Substitutions in a nanobody designed against DndE

The target is the DNA sulfur modification protein DndE from Pseudomonadota: MHYSKLRISADATSKLRSLRQRTGVTPNLLCRMAIMTSLEEGPLGGAAIPDEDGSEFNAYTLTGEYGALIAAFLRFVEEGQEPDPPLEDEILLDRLRGHIHRGVGTLSVRAKSPADILRLVPTSA

The starting binder is a nanobody, numbered sequentially along its chain: QLQLVESGGGLVQAGGSMRLSCAASRNISGFFVGWHRQAPGKQRELVAKIIRERPYYADSVKGRFTISRDNTKNTVYLQMNSLKVEDTAVYYCAALNFSELSKYWGQGTQVTVSS

Here is the predicted structure of the unmutated complex.
Amino acid sequence: MHYSKLRISADATSKLRSLRQRTGVTPNLLCRMAIMTSLEEGPLGGAAIPDEDGSEFNAYTLTGEYGALIAAFLRFVEEGQEPDPPLEDEILLDRLRGHIHRGVGTLSVRAKSPADILRLVPTSA
Amino acid sequence: QLQLVESGGGLVQAGGSMRLSCAASRNISGFFVGWHRQAPGKQRELVAKIIRERPYYADSVKGRFTISRDNTKNTVYLQMNSLKVEDTAVYYCAALNFSELSKYWGQGTQVTVSS
Repeated sequence: MHYSKLRISADATSKLRSLRQRTGVTPNLLCRMAIMTSLEEGPLGGAAIPDEDGSEFNAYTLTGEYGALIAAFLRFVEEGQEPDPPLEDEILLDRLRGHIHRGVGTLSVRAKSPADILRLVPTSA
Repeated sequence: QLQLVESGGGLVQAGGSMRLSCAASRNISGFFVGWHRQAPGKQRELVAKIIRERPYYADSVKGRFTISRDNTKNTVYLQMNSLKVEDTAVYYCAALNFSELSKYWGQGTQVTVSS
């Protein structure tokens, strides 16, 4: 999955701003958590492709060094639910936007404080 | 490290049934698991997967194939019924863990469906 920048939905942007204020977590880390949370909920299904009227993230800050691995998880979750096209980079990025959009929505409901965020982040050890 | 070893493949007549097994070398209860297949000259494709506790199937196998897991035996199964010649492929087990940021594949087992 190759990209330099990704623009997210207006709704996700608004919710990220509120989440940052409530939790103290930066929008790029919240987006990574949103991606993971949404992938655990399963494929997007028939959900509409979200708009691109919100914040822009560069690939370095959004996926960092885990871009290829995040793409592999995204393919695993999304493939076979659309029987026709292969998940090419453009389609894969549309799915990534969708997972950010859905995942930010989920975090907005679940994360009220910094402590709530810590429960959602996997710990190494 | 996690090792995945598929077994149960072989030759079967069209209309027949077969059960594939995927033995994991350690506990996989927190993993997403799935079966993919690759026919000669084709790309590897999803057959079935389990995300959390919910199964998902490719349209071509819905109603004929059932994925399941036994976490006490660290094993993933694929029950294949009403087999067709087009199901002929090498079948691969996959396991993914988002918390560990890990992805594993088995070496594959051949399934051949004769008419």

The site is largely helical. Target Leu39, Leu69, Phe73, Phe76 and Val77 form a hydrophobic patch, bordered by the acidic Glu40 and Glu79 and by loops carrying Pro43, Tyr66 and Gln81. Every structure and binding effect here comes from computation, not measurement. Each variant is made from the best binder so far, called the template, and compared with it.

1. Would the Ser102Asp variant be a stronger or a weaker candidate for binding? Much weaker, by prediction. Ser102 in CDR3 only grazes target Leu69 and Phe73, and with aspartate no reliable complex emerges. A carboxylate probably pays too much to shed water beside these hydrophobic side chains.

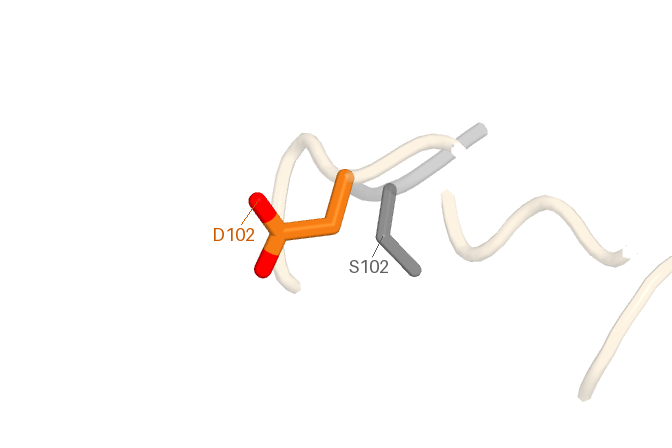
Ser102Asp is shown with the old side chain gray and the new one orange; target residues, blue elsewhere, are too distant to be drawn. Throughout, dashed lines are the polar contacts of just the one model drawn; the text follows the consensus of the predictions, so the two can differ.

2. What does Lys49Tyr/Ile51Lys do to binding? It severely impairs predicted binding. In CDR2, Lys49 hydrogen-bonds to the backbone of target Phe76, Val77 and Glu79, while Ile51 rests on target Gly42 and Val77. The variant cannot be placed with confidence. Losing the lysine's bonds or putting charge on a nonpolar surface could each be responsible.

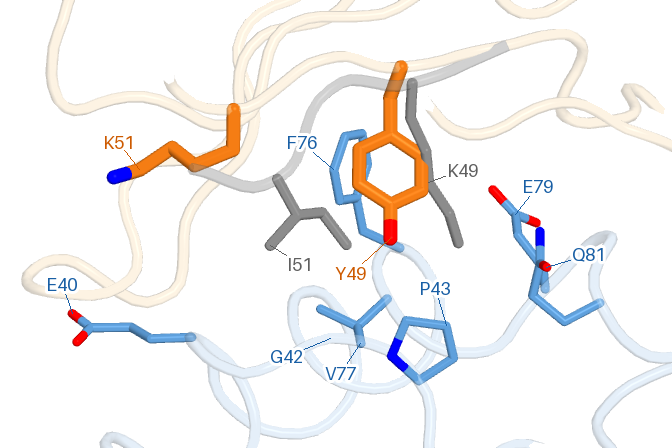
Lys49Tyr/Ile51Lys is overlaid on the template's pose, with target Gly42, Phe76, Val77 and Glu79.

3. Would you expect Tyr56Trp to help the binder engage the target? No, it is predicted to hinder engagement. Tyr56 in CDR2 lies against target Pro43 and Gln81, whereas tryptophan contacts target Gly80 and hydrogen-bonds to its backbone. Binder His36 also loses its hydrogen bond to target Glu79, and binder Ile51 leaves target Gly42. The larger ring apparently fits less well, despite its new bond.

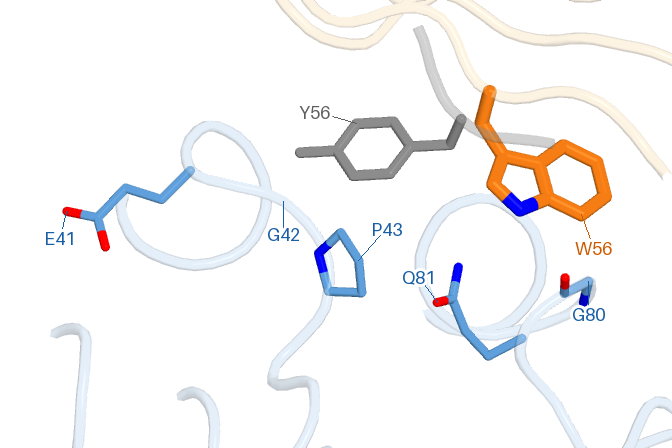
Tyr56Trp is shown with target Pro43, Gly80 and Gln81.

4. Is Lys103Asp tolerated without loss of affinity? Yes, computed affinity is about the same, and the template is retained. Lys103 in CDR3 just brushes target Ala72, and aspartate just brushes target Leu69. Binder Leu46 loses contact with target Gly80. Neither side chain at 103 is much engaged, which may be why reversing the charge matters so little.

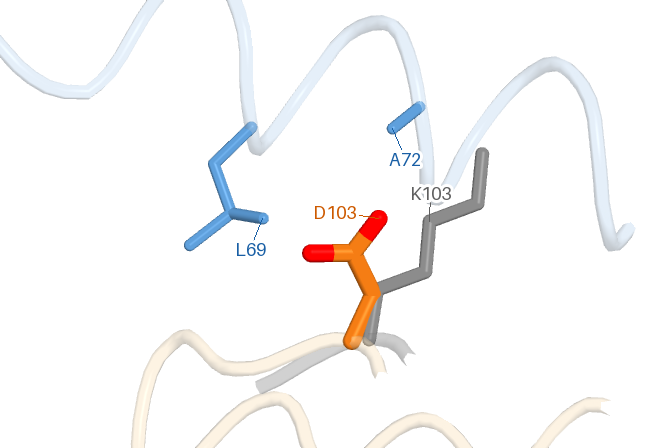
Lys103Asp is shown with target Leu69 and Ala72.

5. Does the Tyr57Phe/Ser99Asp variant hold the target more tightly? Seemingly not; its modelled grip stays similar, and neither substitution is kept. Either ring at binder position 57 only skims target Gly80 and Gln81. In CDR3, Asp99 settles against target Pro122, which serine hardly reaches, but it also brings negative charge near target Glu40. The gain and the repulsion may cancel.

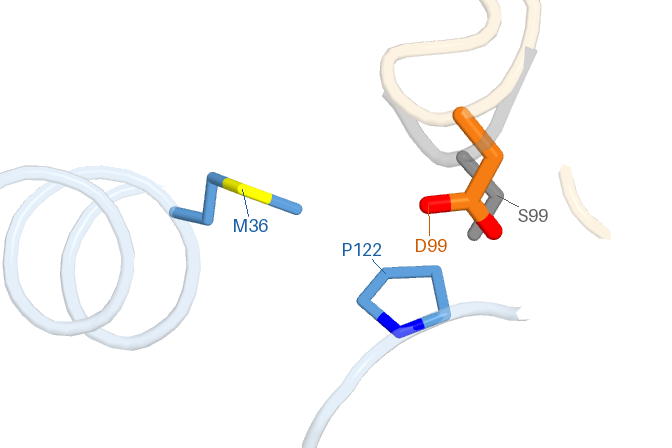
Ser99Asp is shown with target Met36 and Pro122.

6. Would Lys49Val make a stronger or a weaker candidate? A far weaker one, the prediction suggests. Binder Lys49 lies along target Phe76 and donates hydrogen bonds to the backbone where the helix ends, a favorable spot for positive charge. Valine is short and its side chain has no donor, which probably explains why no convincing binding mode appears.

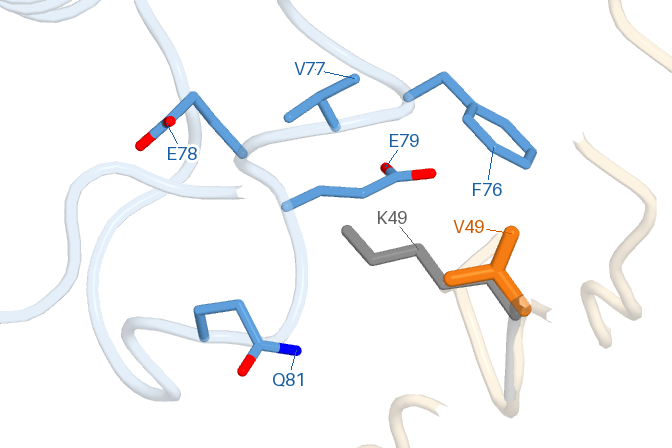
Lys49Val is overlaid on the template's pose, with target Phe76, Val77 and Glu79.

7. What does Tyr56Phe/Ser102Lys do to binding? It greatly impairs computed binding, leaving the binder's placement uncertain. Binder position 56, which meets target Pro43 and Gln81 in the template, loses only a hydroxyl. Position 102 again gains a charge near target Leu69 and Phe73. Given Ser102Asp, the lysine is the likelier cause, though this pair cannot establish that.

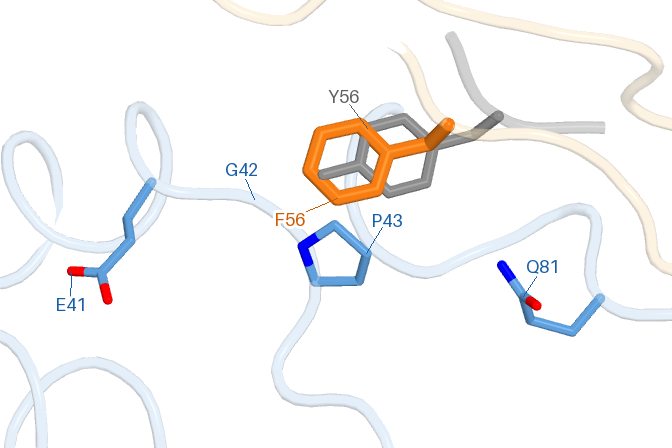
Tyr56Phe is shown with target Glu41, Gly42, Pro43 and Gln81.

8. Would you expect Ser99Thr to help engagement? No, predicted engagement seems unaffected, and serine stays. Threonine's extra methyl turns a glancing contact with target Pro122 into a fuller one, while binder Leu46 and Ile51 lose touch with target Gly80 and Gly42, respectively. These peripheral contacts appear to offset each other or to count for little.

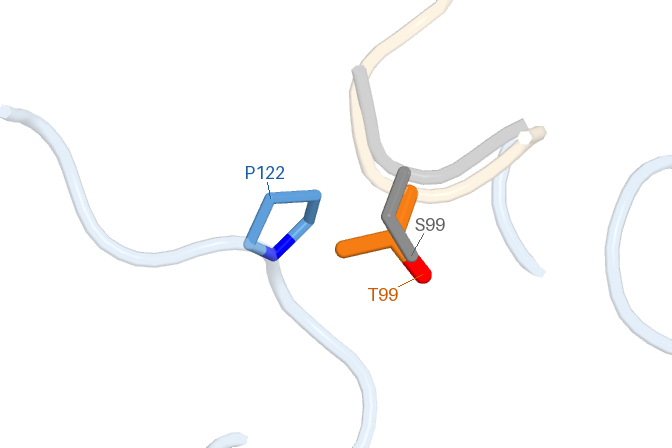
Ser99Thr is shown with target Pro122.

9. Is Gly34Thr tolerated without loss of affinity? No, predicted affinity falls sharply. Gly34 in CDR1 sits just within reach of target Phe76, and the threonine variant yields no trustworthy complex. Glycine's slight contact may conceal its role: having no side chain leaves room for the target's ring.

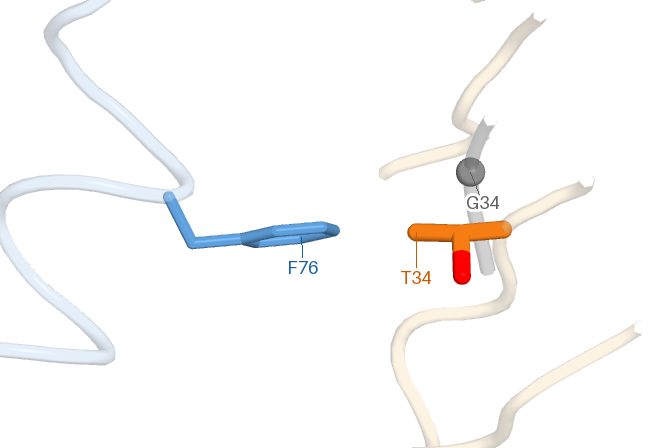
Gly34Thr is shown with target Phe76.

10. Does the Phe98Tyr variant hold on more tightly? Seemingly not; its modelled grip loosens greatly. Phe98 in CDR3 nestles among target Leu39, Glu40, Phe73 and Val77, but the tyrosine variant finds no settled position. The added hydroxyl probably crowds this mostly nonpolar pocket or is buried without a partner.

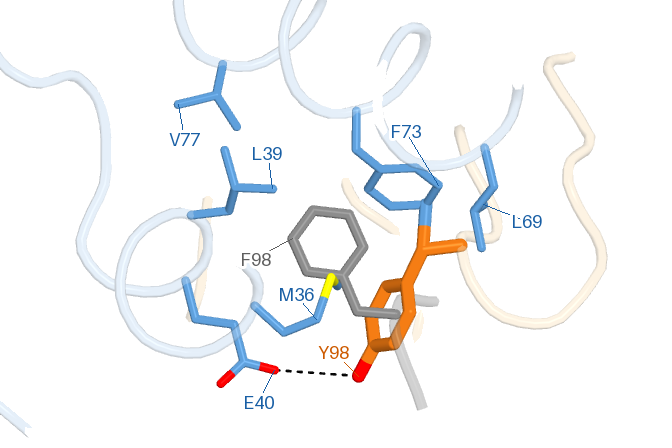
Phe98Tyr is shown with target Met36, Leu39, Glu40, Phe73 and Val77.

11. Would Phe32Leu/Leu101Met be a stronger or a weaker candidate? Neither; it is predicted to be about equivalent and is not adopted. Phe32 in CDR1 spans target Leu39, Glu40, Phe76 and Val77, whereas leucine reaches only Phe76. In CDR3, Met101 preserves leucine's contacts with target Tyr66, Leu69 and Phe73. Binder His36 loses its hydrogen bond to target Glu79, and binder Leu46 leaves target Glu79 and Gly80. The contacts do not explain why these losses cost so little.

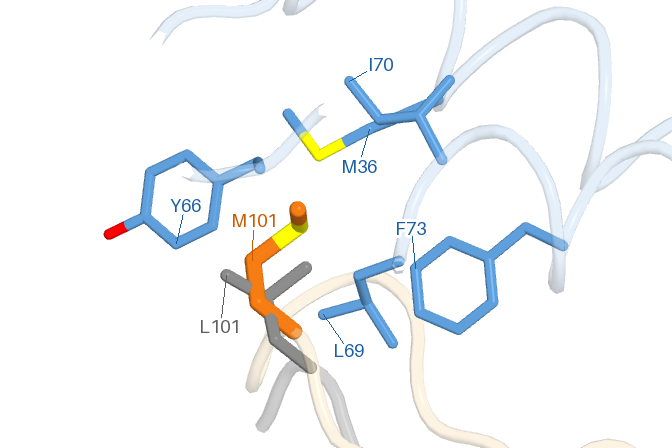
Leu101Met is shown with target Tyr66, Leu69 and Phe73.

12. What does Lys49Met do to binding? It badly impairs predicted binding, and no dependable complex is found. Methionine approaches lysine's length and flexibility but cannot donate hydrogen bonds from its side chain to the backbone of target Phe76, Val77 and Glu79. Together with Lys49Val, this suggests that the ammonium group is what matters.

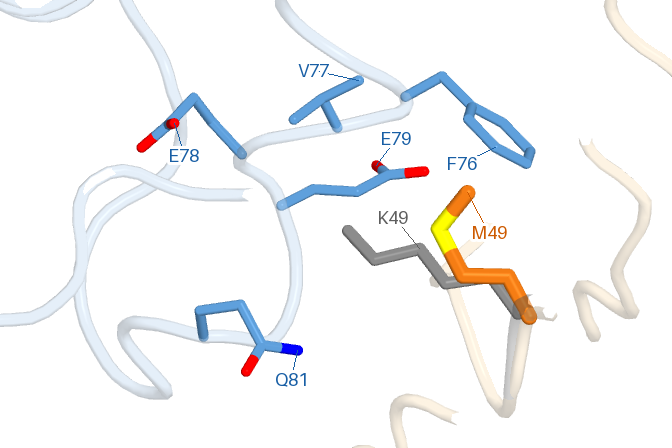
Lys49Met is overlaid on the template's pose, with target Phe76, Val77 and Glu79.

13. Would you expect Gly34Leu to help engagement? No, it is expected to hinder it severely. Binder Gly34 scarcely touches target Phe76, and with leucine the binder cannot be reliably positioned. Since a hydrophobic side chain fares poorly just as threonine does, bulk is a likelier problem than polarity.

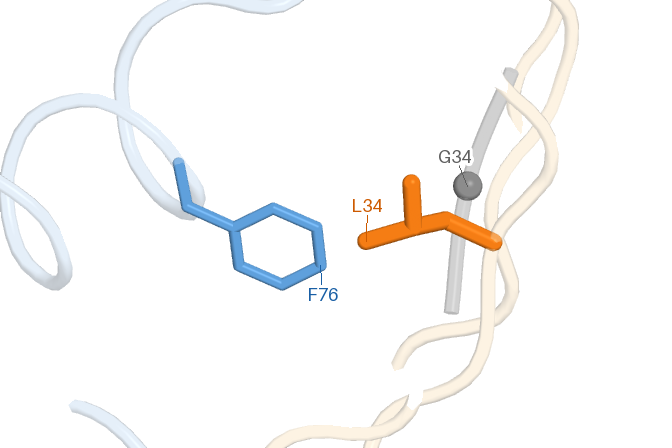
Gly34Leu is shown with target Phe76.

14. Is Phe32Thr tolerated without loss of affinity? Yes, and computed affinity even improves, so this variant becomes the template. Threonine keeps the contact with target Phe76 but gives up target Leu39, Glu40 and Val77, and binder Leu46 leaves target Gly80. The contacts offer no explanation for the gain. One possibility is less crowding with binder Phe98, which covers much of the same surface.

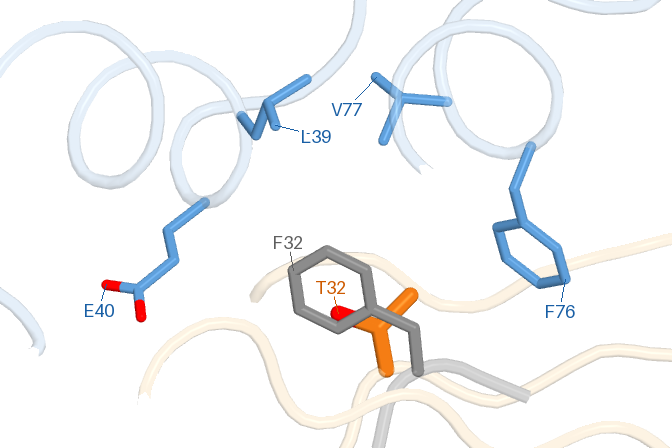
Phe32Thr is shown with target Leu39, Glu40, Phe76 and Val77.

15. Does the Phe98Ile/Lys103Phe variant hold on more tightly? Seemingly yes, as modelled, and both substitutions join the template. Beforehand, binder Phe98 meets target Met36, Leu39, Glu40, Phe73 and Val77; isoleucine keeps all but Val77. Binder Lys103 rests on target Ala72 alone, whereas phenylalanine also reaches target Phe73 and Phe76. Binder Ser99 gains hydrogen bonds to target Glu40. Wider aromatic packing and a better-seated CDR3 may both help, but neither substitution can be credited alone.

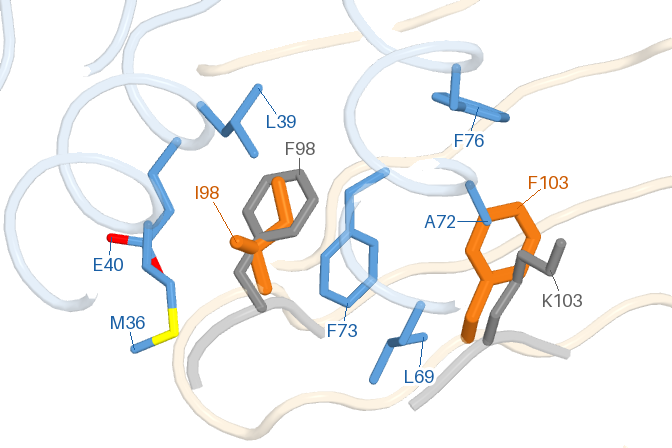
Phe98Ile/Lys103Phe is shown with target Met36, Leu39, Glu40, Ala72, Phe73 and Phe76.

16. Would Ala94Trp make a stronger or a weaker candidate? A far weaker one, by prediction. Ala94, at the base of CDR3, already sits against target Phe76, and tryptophan gives no credible bound arrangement. An indole probably overfills a space that suits a methyl group.

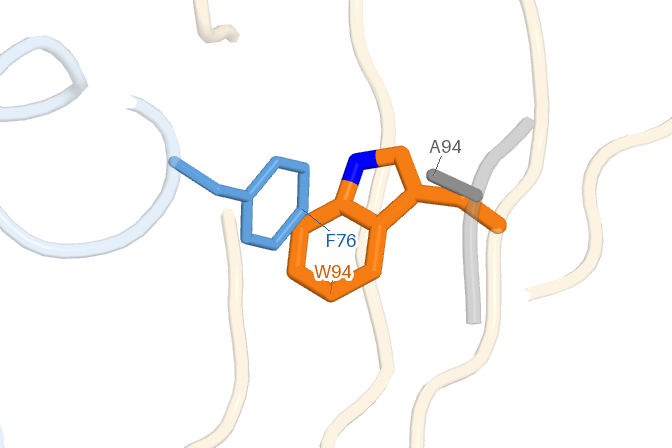
Ala94Trp is shown with target Phe76.

17. What does Thr32Phe do to binding? It enhances predicted binding and is kept. Threonine touches only target Phe76, while the restored ring adds target Glu40 and Val77. Binder Ile51 trades target Gly42 for Pro43 and Phe76, and binder Arg52 is no longer near the like charge of target Arg110, although binder Leu46 loses a backbone hydrogen bond to target Glu79. The reverse substitution helps in variant 14, so context matters. Plausibly, the smaller Ile98 leaves binder Phe32 room at target Val77.

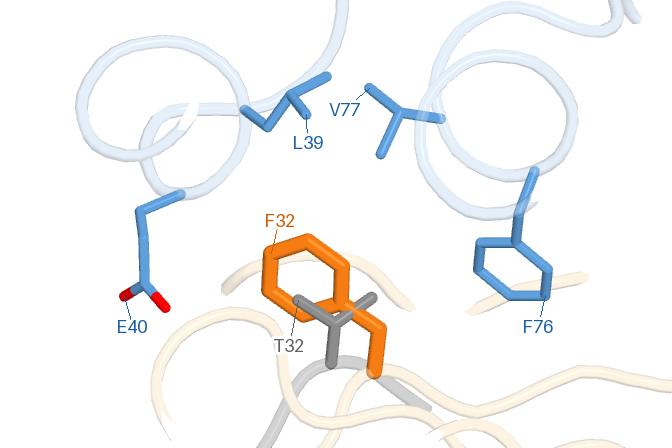
Thr32Phe is shown with target Leu39, Glu40, Phe76 and Val77.

Variant 17 is the best overall. It differs from the start only by Phe98Ile/Lys103Phe and is predicted to bind far better, with a confidently modelled interface. Its sequence is: QLQLVESGGGLVQAGGSMRLSCAASRNISGFFVGWHRQAPGKQRELVAKIIRERPYYADSVKGRFTISRDNTKNTVYLQMNSLKVEDTAVYYCAALNISELSFYWGQGTQVTVSS

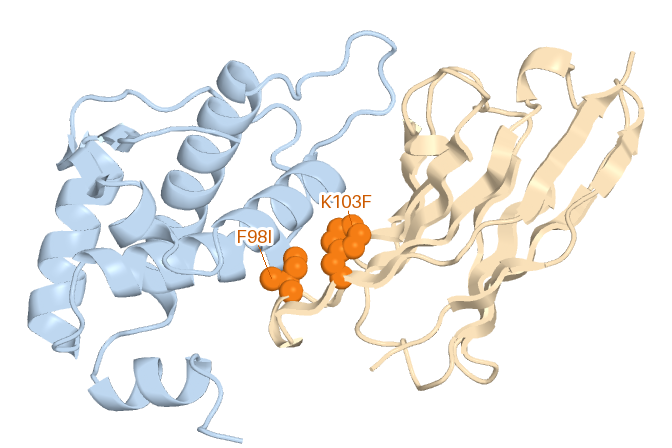
The final complex is shown with the target pale blue, the binder pale orange and the Phe98Ile/Lys103Phe side chains as orange spheres.

The predictions favor a binder that covers DndE's helical patch with well-fitted hydrophobic side chains. Binder Leu96 and Phe103 lie on target Phe73 and Phe76, binder Ile98 reaches target Met36 and Leu39, and binder Leu101 covers target Tyr66 and Leu69. At binder position 32, phenylalanine is favored alongside Ile98 and Phe103, but threonine alongside Phe98 and Lys103. At the edge of the patch, the predictions favor binder Lys49 for bonding to the target backbone, and binder Tyr56 over tryptophan against target Pro43 and Gln81.

They disfavor replacing that lysine, enlarging binder Gly34 or Ala94 opposite target Phe76, placing tyrosine at binder position 98, and introducing aspartate, or probably any charge, at binder position 102.